Design review of an antibody Fv against an ArsR/SmtB family transcription factor

The site on this target, an ArsR/SmtB family transcription factor from Actinomycetes, posed a problem of mixed chemistry. Its helices, strands and loops placed charged and polar side chains beside small nonpolar ones, so a binder had to cover hydrophobic surface without stripping water from polar groups and leaving them unpaired. All structures and binding outcomes described here came from computation, not experiment.

Target sequence: MSTAADRAELAPAAAAARVDVVLAALAEPVRRRLLEHLGGAERAAGELVAAAADEFGISQPATSQHLRVLREAGVVVVRTDGPRRLYRVEPQGLSVVEGWLARFLDPFAQPLDALETELVRGRRDRRRGAQRSTGGTEATGT

Starting Fv: VH: QVQLQESGPGLVKPSQTLSLTCSFSGFSFSTDEVSVGWIRQPSGKGLEWLAHIYWDDKITYNPSLKSRLTISKDTSKNQVSLKITSVTAADTAVYFCARADELYGGLDSWGQGTLVTVSS VL: DIQMTQSTSSLSASVGDRVTITCRASQSIKNYLNWYQQKPGKAVKLLIYWASSLQSGVPSRFSGSGSGTDYTLTISSLQQEDFATYFCQQSYSYPLTFGQGTKLEIK

The two are predicted to dock like this:
Amino acid sequence: MSTAADRAELAPAAAAARVDVVLAALAEPVRRRLLEHLGGAERAAGELVAAAADEFGISQPATSQHLRVLREAGVVVVRTDGPRRLYRVEPQGLSVVEGWLARFLDPFAQPLDALETELVRGRRDRRRGAQRSTGGTEATGT
Amino acid sequence: QVQLQESGPGLVKPSQTLSLTCSFSGFSFSTDEVSVGWIRQPSGKGLEWLAHIYWDDKITYNPSLKSRLTISKDTSKNQVSLKITSVTAADTAVYFCARADELYGGLDSWGQGTLVTVSS
Amino acid sequence: DIQMTQSTSSLSASVGDRVTITCRASQSIKNYLNWYQQKPGKAVKLLIYWASSLQSGVPSRFSGSGSGTDYTLTISSLQQEDFATYFCQQSYSYPLTFGQGTKLEIK
């Protein structure tokens, strides 16, 4: 198993990278609205294009690019049914951000002593001050 | 801007193979999630869809003609080709190529069409 | 296969008229319906996609409506350049199929 210094072990580092990708995909208001139009349903791509044109005045190619960004981020999936493209939200694509946010929404939660969220900024060279922070580690932490 | 242009033989004898090429610009299978299809129109008649080829190599043929059709693409040349074997007079038509938007399957850009006549 | 029927093969109207062209599918196509304009010697032009969405560059006098099996293309004030044949097309299932066309003639 990885050492404590490697507690940004593959899973926590992968989760942080996933959070970054999903947050970047959600930063755009159009993409958030497309998710809201999908809701918990499976919807035709043409319906999404029409909604984006009505609400934002954006073109079909622009909407296609937004859907591609969401798909590549794992936030939506597309199912092909003959000539049809049917989109839906992939809830597991969003769960990494939900989990990351939950760590900050509980005022009574202790800093995760096994997790390394605070350490993503290259402070590995820091000396005793940073190394002696109370609160140890975070498990899935990040 | 998107442009497509068909080229073909003009005249083909019965029983031979009809070969058509669609040359396009303004998009590419390497950068765009699109498809290109072939549609034909006999004189004074309606439009008949023949085949589609997608950026990811998926191919779909009209079932009524599938045994005689072959569609292919050359991504580096921005070309799509269609072959129709064993032609008869019923294959006389204007042949169009068109780009389909992958989102809803609309044919949003068409070529001008090329007339192919099957005659002895 | 889904049959697309345009019951009117030819329609005459004057400049300024409101024109309606209808299209019926043999089964529900759930708004996977496109409208095209064909003029002699010119490339076919997409007008309306997804039953009611106006394609970029198409004049706002064109509109589409309908759902299920029944769809309509409307030209609110006919212009001389609208002389053409109009086709509906379904993209719900393969094979893609077109209506037989409605030729719009300007009086």

Numbering runs sequentially along each chain rather than by an antibody scheme. Binder residues are marked heavy or light, and the parent is the best design at the time of each round.

Round 1 made the substitution light Y32E in CDR-L1, where the tyrosine had rested against target A44 and R84. Grafting it onto the starting design improved the predicted grip on the target. The glutamate stayed against R84 and formed a salt bridge with it, which probably outweighed the loss of a backbone hydrogen bond from light Y92 to the same arginine. Heavy D101 also moved its hydrogen bond from target Q60 to S64. This design became the parent.

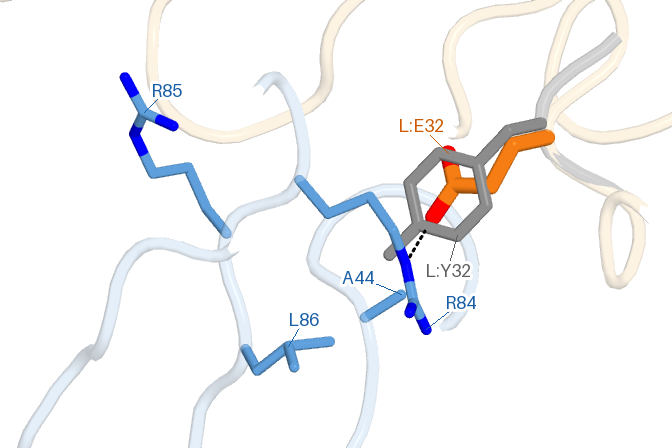
Light Y32E is shown with the old side chain in gray, the new one in orange, and target A44, R84, R85 and L86 in blue. Only one of the repeated predictions is pictured each time, with dashes for its possible hydrogen bonds; the text counts only contacts that most of the models share.

Round 2 combined heavy E33D/L103F with light Y49R. Heavy E33 in CDR-H1 had paired with target R68 and R71, heavy L103 in CDR-H3 had lain against target S64, L67 and Y87, and framework residue light Y49 had covered target V49 and Q60. Due to these substitutions, the modelled interaction was severely undermined. The aspartate and phenylalanine kept the old partners, but the arginine left V49 while hydrogen bonding to Q60, and light W50 lost target A44 and E47. Poorer light-chain packing may have contributed, though no substitution was tested alone.

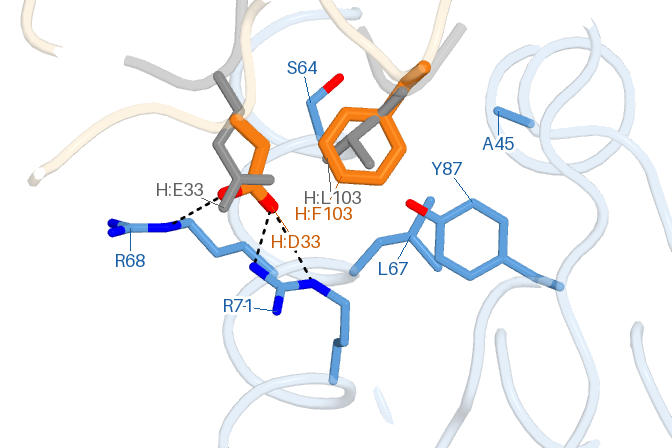
Heavy L103F and E33D are shown with target A45, S64, L67, R68, R71 and Y87.

Round 3 tried light Y94Q in CDR-L3, replacing a ring that had sat against the target loop at G82 and P83. With this substitution, the binder was predicted to hold the target far more loosely. No reliable bound arrangement emerged, so the glutamine's contacts could not be read, and a need for the ring was only an inference.

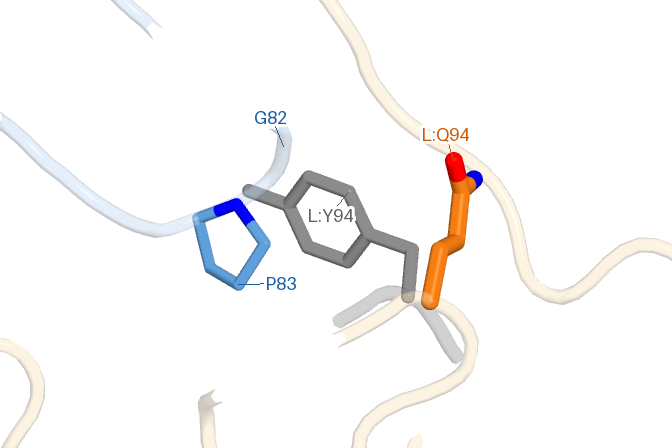
Light Y94Q, laid onto the parent's pose, is shown beside target G82 and P83.

Round 4 used light E32D to shorten the side chain that lay along target R84 and paired with its charge. Predicted affinity afterwards stood about level with that of the parent. Aspartate gave up the packing but kept the salt bridge, suggesting that charge mattered more than length here. The parent retained glutamate.

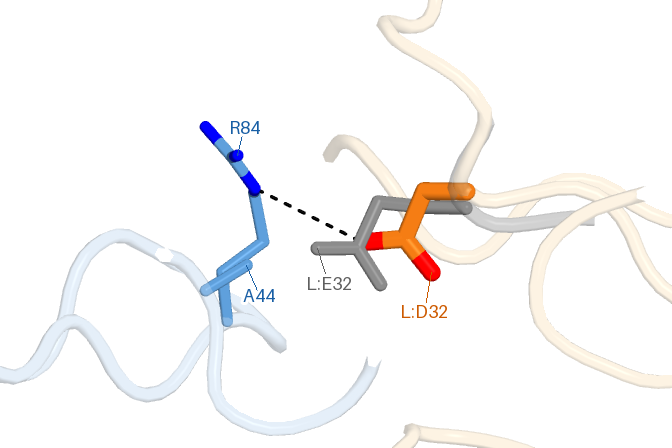
Light E32D is shown with target A44 and R84.

Round 5 returned to the tyrosine on target G82 and P83 with light Y94M. Introducing it into the parent greatly loosened the computed grip. Methionine still reached both loop residues, so the contacts alone did not explain the drop. A flat, rigid ring may have fitted the glycine and proline surface better than a flexible chain could.

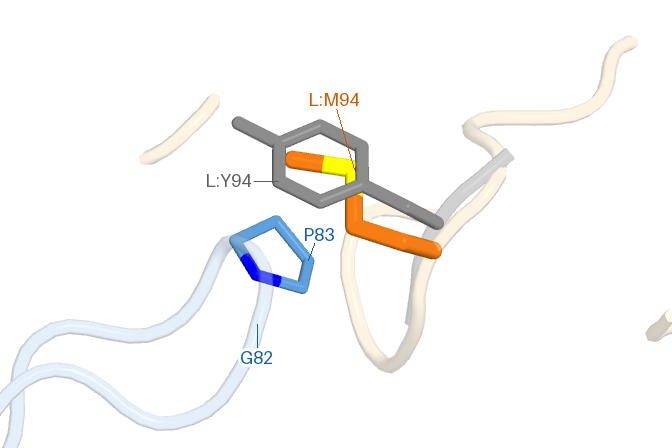
Light Y94M is shown against target G82 and P83.

Round 6 joined heavy E33D to light N31G/S91Q. Heavy E33 had bridged to target R68 and R71, light N31 had made no lasting contact, and light S91 had only grazed target P83 and R84. These changes badly weakened the predicted interaction. The aspartate kept its salt bridges, the glycine and glutamine offered little contact, and new hydrogen bonds appeared elsewhere, although light W50 lost target E47. The contacts gave no clear cause. Heavy E33D, shared with round 2, was suspect but unproven.

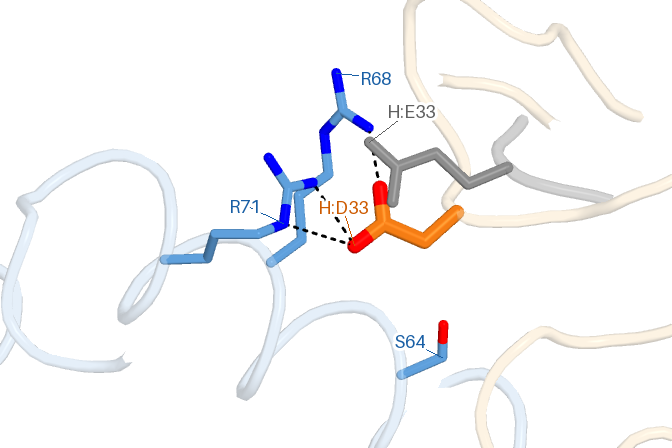
Heavy E33D is shown with target S64, R68 and R71.

Round 7 tested heavy L103I at the leucine lying against target S64, L67 and Y87. This variant was expected to bind much like the parent. Isoleucine met the same residues, so this patch apparently tolerated different branching in a nonpolar side chain. The substitution was not carried forward.

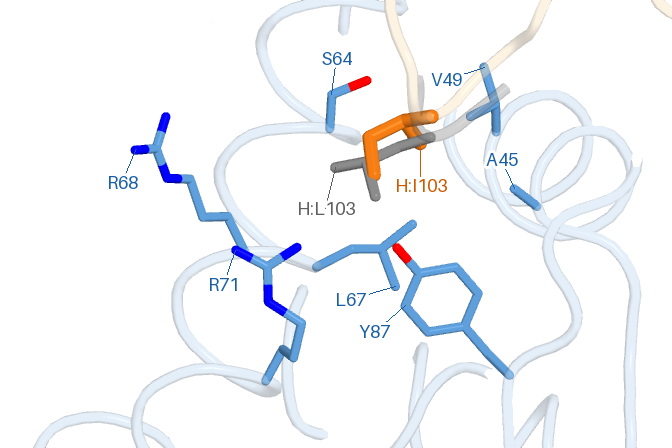
Heavy L103I is shown among target A45, V49, S64, L67, R68, R71 and Y87.

Round 8 made light L96S in CDR-L3, where leucine had leaned on target P83. Computed affinity fell far below that of the parent. Serine made no sustained contact with the target, and heavy D101 lost its hydrogen bond to target S64. The small polar side chain probably removed hydrophobic cover from the proline.

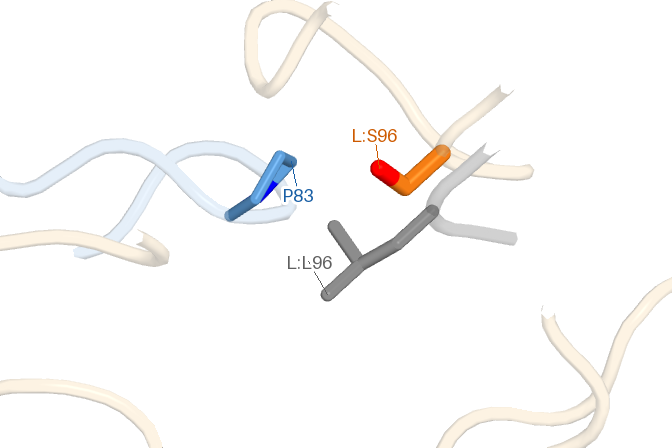
Light L96S is shown next to target P83.

Round 9 brought together heavy L103M and light K30E/Y94F. The leucine had touched target S64, L67 and Y87, the CDR-L1 lysine had lacked a stable partner, and the tyrosine had covered target G82 and P83. Adding the set to the parent tightened its predicted grip. Methionine and phenylalanine preserved the earlier contacts, while light E30 gained a salt bridge to target R84. That charge reversal was a plausible source of the gain, but its effect could not be separated from the others. All three substitutions passed into the new parent.

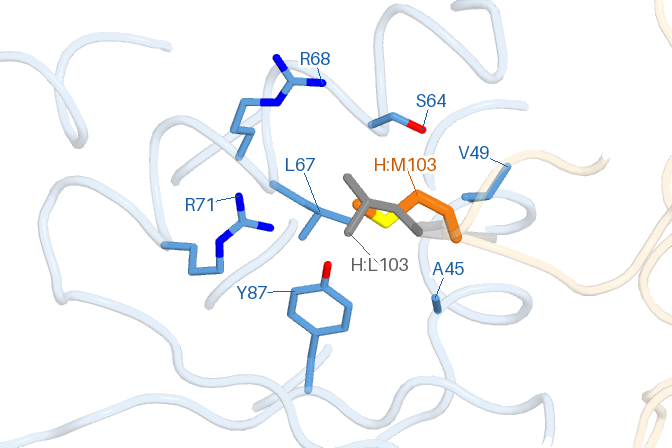
Heavy L103M is shown among target A45, V49, S64, L67, R68, R71 and Y87.

Round 10 applied heavy D101N to a CDR-H3 aspartate that by then only brushed target S64. The modelled strength of the interaction was essentially undisturbed. The pose shifted and asparagine found no lasting partner, suggesting that this charge had contributed little. The parent was kept.

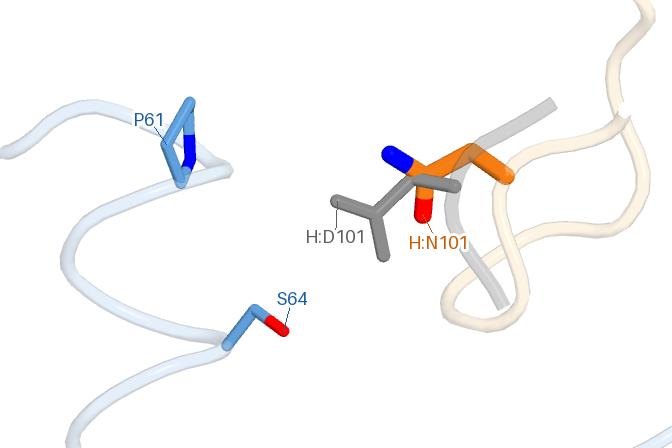
Heavy D101N is shown with target P61 and S64.

Round 11 tried light F94V at the ring covering target G82 and P83. The resulting binder was predicted to hold the target more loosely. Valine reached G82 but no longer P83. Taken with the glutamine and methionine results, this pointed to a preference for an aromatic face against the proline, with the tyrosine hydroxyl apparently optional.

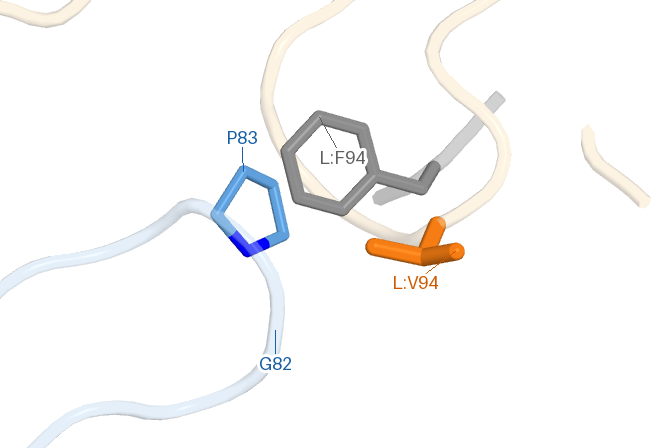
Light F94V is shown beside target G82 and P83.

Round 12 made light Y49I/W50H/S93I. The tyrosine had contacted target V49 and Q60, the CDR-L2 tryptophan had spread across target A44, G46, E47 and A50, and the serine had skimmed target P83. Expected affinity stood far below the parent's. In a shifted pose, histidine retained only G46 and E47, and both isoleucines made marginal contact. Shrinking the aromatic surface over this helix was a likely cause, though the individual effects were unresolved.

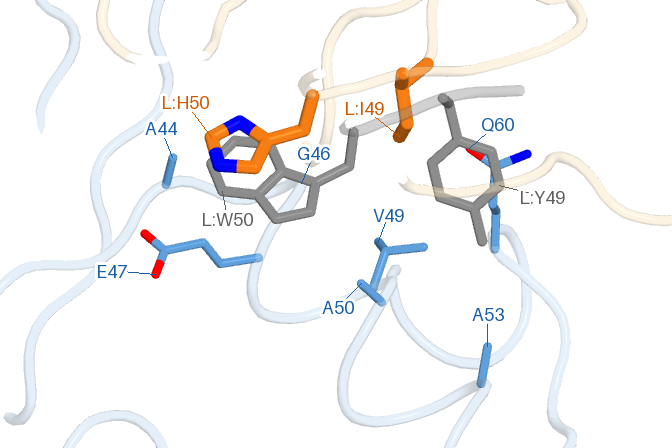
Light W50H and Y49I are shown with target A44, G46, E47, V49, A50, A53 and Q60.

Round 13 tested light Y49S/S53W/S91W. The tyrosine had lain on target V49 and Q60, while light S53 had just reached target A50 and light S91 had grazed target P83 and R84. Grafting these onto the parent loosened its modelled grip. The pose moved, with light W53 covering target V49, A50, A53 and Q60, and light W91 meeting target P83 and hydrogen bonding to its backbone. Light S49 kept only faint contact with Q60. The added contacts perhaps failed to repay the lost ring or the rearrangement.

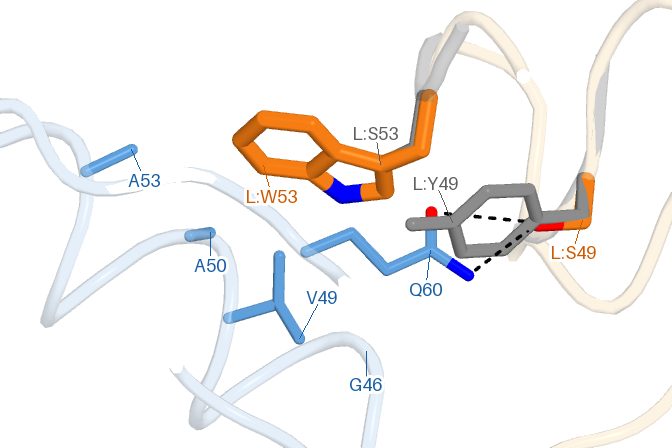
Light S53W and Y49S are shown with target G46, V49, A50, A53 and Q60, the parent being laid onto the new pose.

Round 14 used light Y49F to remove only the hydroxyl from the tyrosine on target V49 and Q60. The change left the predicted interaction about as strong as before. Phenylalanine held V49 and let go of Q60, which suggested that the hydroxyl and this Q60 contact were dispensable. Tyrosine stayed in the parent.

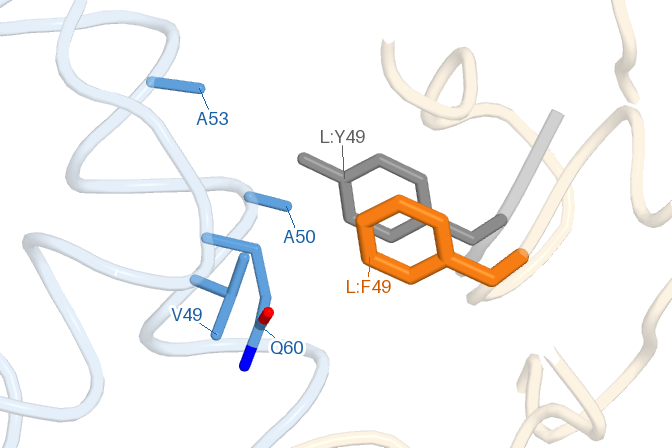
Light Y49F is shown with target V49, A50, A53 and Q60.

Round 15 combined heavy E33T with light W50T/Y92D. The glutamate had touched target R68 and paired with R71, the tryptophan had covered target A44, G46, E47 and A50, and the CDR-L3 tyrosine had flanked target R84. This design was computed to bind much more loosely. The aspartate formed a salt bridge to R84, but the pose shifted, heavy T33 made only glancing contacts, and light T50 made none that lasted. The new charge pair apparently could not offset the packing and salt bridge lost elsewhere.

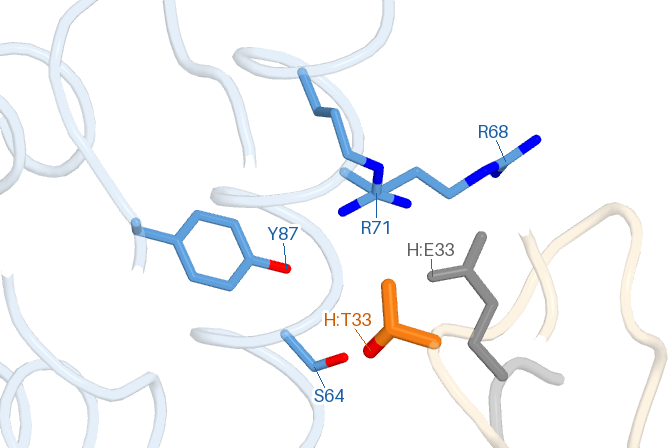
Heavy E33T is shown with target S64, R68, R71 and Y87.

Round 16 joined heavy T31S/M103W to light F94Y. The CDR-H1 threonine had brushed target R68, the methionine had met target S64, L67 and Y87, and the phenylalanine had covered target G82 and P83. Predicted affinity remained roughly level with the parent's. Serine and tyrosine reproduced the old contacts, while tryptophan kept S64 and Y87 and exchanged L67 for target R71, V78 and R85. This patch seemed to accept bulk, making size alone an unlikely explanation for round 2. The set was not adopted.

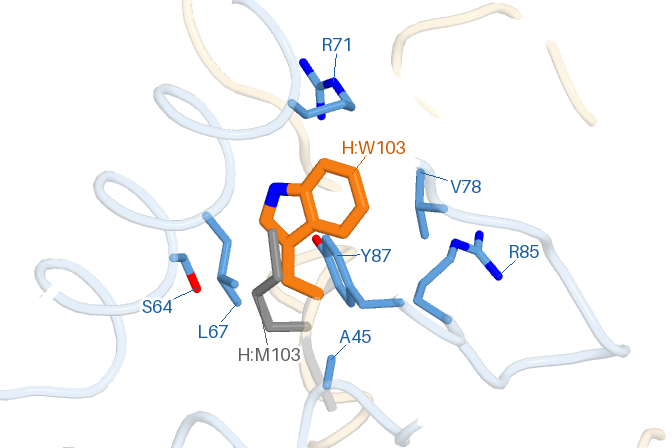
Heavy M103W is shown among target A45, S64, L67, R71, V78, R85 and Y87.

Round 17 made light W50S/Q55W/Y92K. The tryptophan had spanned target A44, G46, E47 and A50, the CDR-L2 glutamine had hydrogen bonded to target Q60, and the tyrosine had lain beside target R84. Due to these substitutions, the computed interaction was sharply undermined. The pose changed, serine scarcely reached G46, and the new tryptophan met Q60 without a hydrogen bond. Heavy Y104 also lost its bond to Q60, and lysine placed positive charge next to R84. Any of these could have contributed.

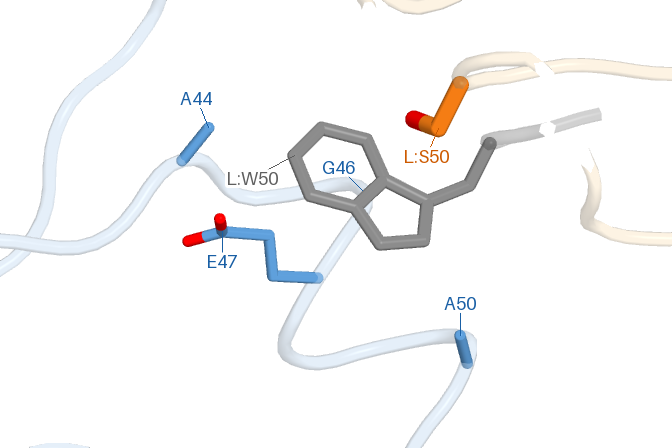
Light W50S is shown with target A44, G46, E47 and A50.

The best design overall came from round 9 and carried heavy L103M with light K30E/Y32E/Y94F. It was predicted to bind better than the starting Fv, with moderate confidence in the modelled interface.

Final Fv: VH: QVQLQESGPGLVKPSQTLSLTCSFSGFSFSTDEVSVGWIRQPSGKGLEWLAHIYWDDKITYNPSLKSRLTISKDTSKNQVSLKITSVTAADTAVYFCARADEMYGGLDSWGQGTLVTVSS VL: DIQMTQSTSSLSASVGDRVTITCRASQSIENELNWYQQKPGKAVKLLIYWASSLQSGVPSRFSGSGSGTDYTLTISSLQQEDFATYFCQQSYSFPLTFGQGTKLEIK

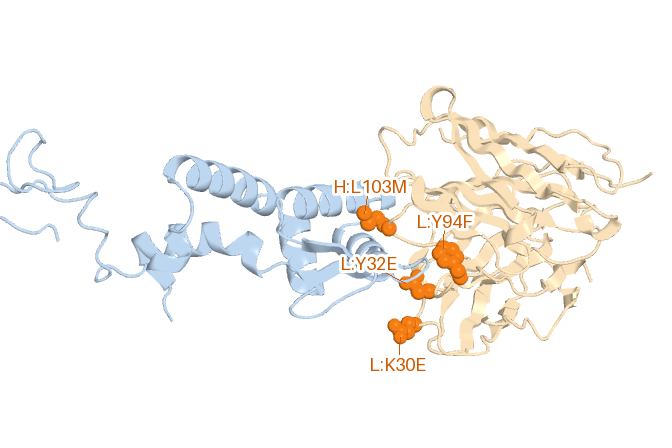
The whole final complex is shown with the target in pale blue, the binder in pale orange, and the side chains that differ from the start as orange spheres.

The predictions favored acidic CDR-L1 side chains near target R84. Glutamate and aspartate served about equally at light 32, and in the final model light E30 supplied the salt bridge while light E32 and Y92 lay against the arginine. At the target G82 and P83 loop, single substitutions supported tyrosine or phenylalanine at light 94 and a nonpolar leucine at light 96. Combined substitutions argued, less firmly, for tryptophan at light 50, an aromatic ring at light 49, and glutamate at heavy 33 facing target R68 and R71.

Heavy 103 accepted several hydrophobic shapes, and heavy 101 did not need its charge. The final interface also included heavy E102 paired with target R85, and hydrogen bonds from heavy Y104 and light Q55 to target Q60, none of them tested alone. The predictions disfavored nonaromatic residues at light 94, serine at light 96, and combinations that shrank light W50, removed the light 49 ring, shortened heavy E33 or put positive charge beside target R84.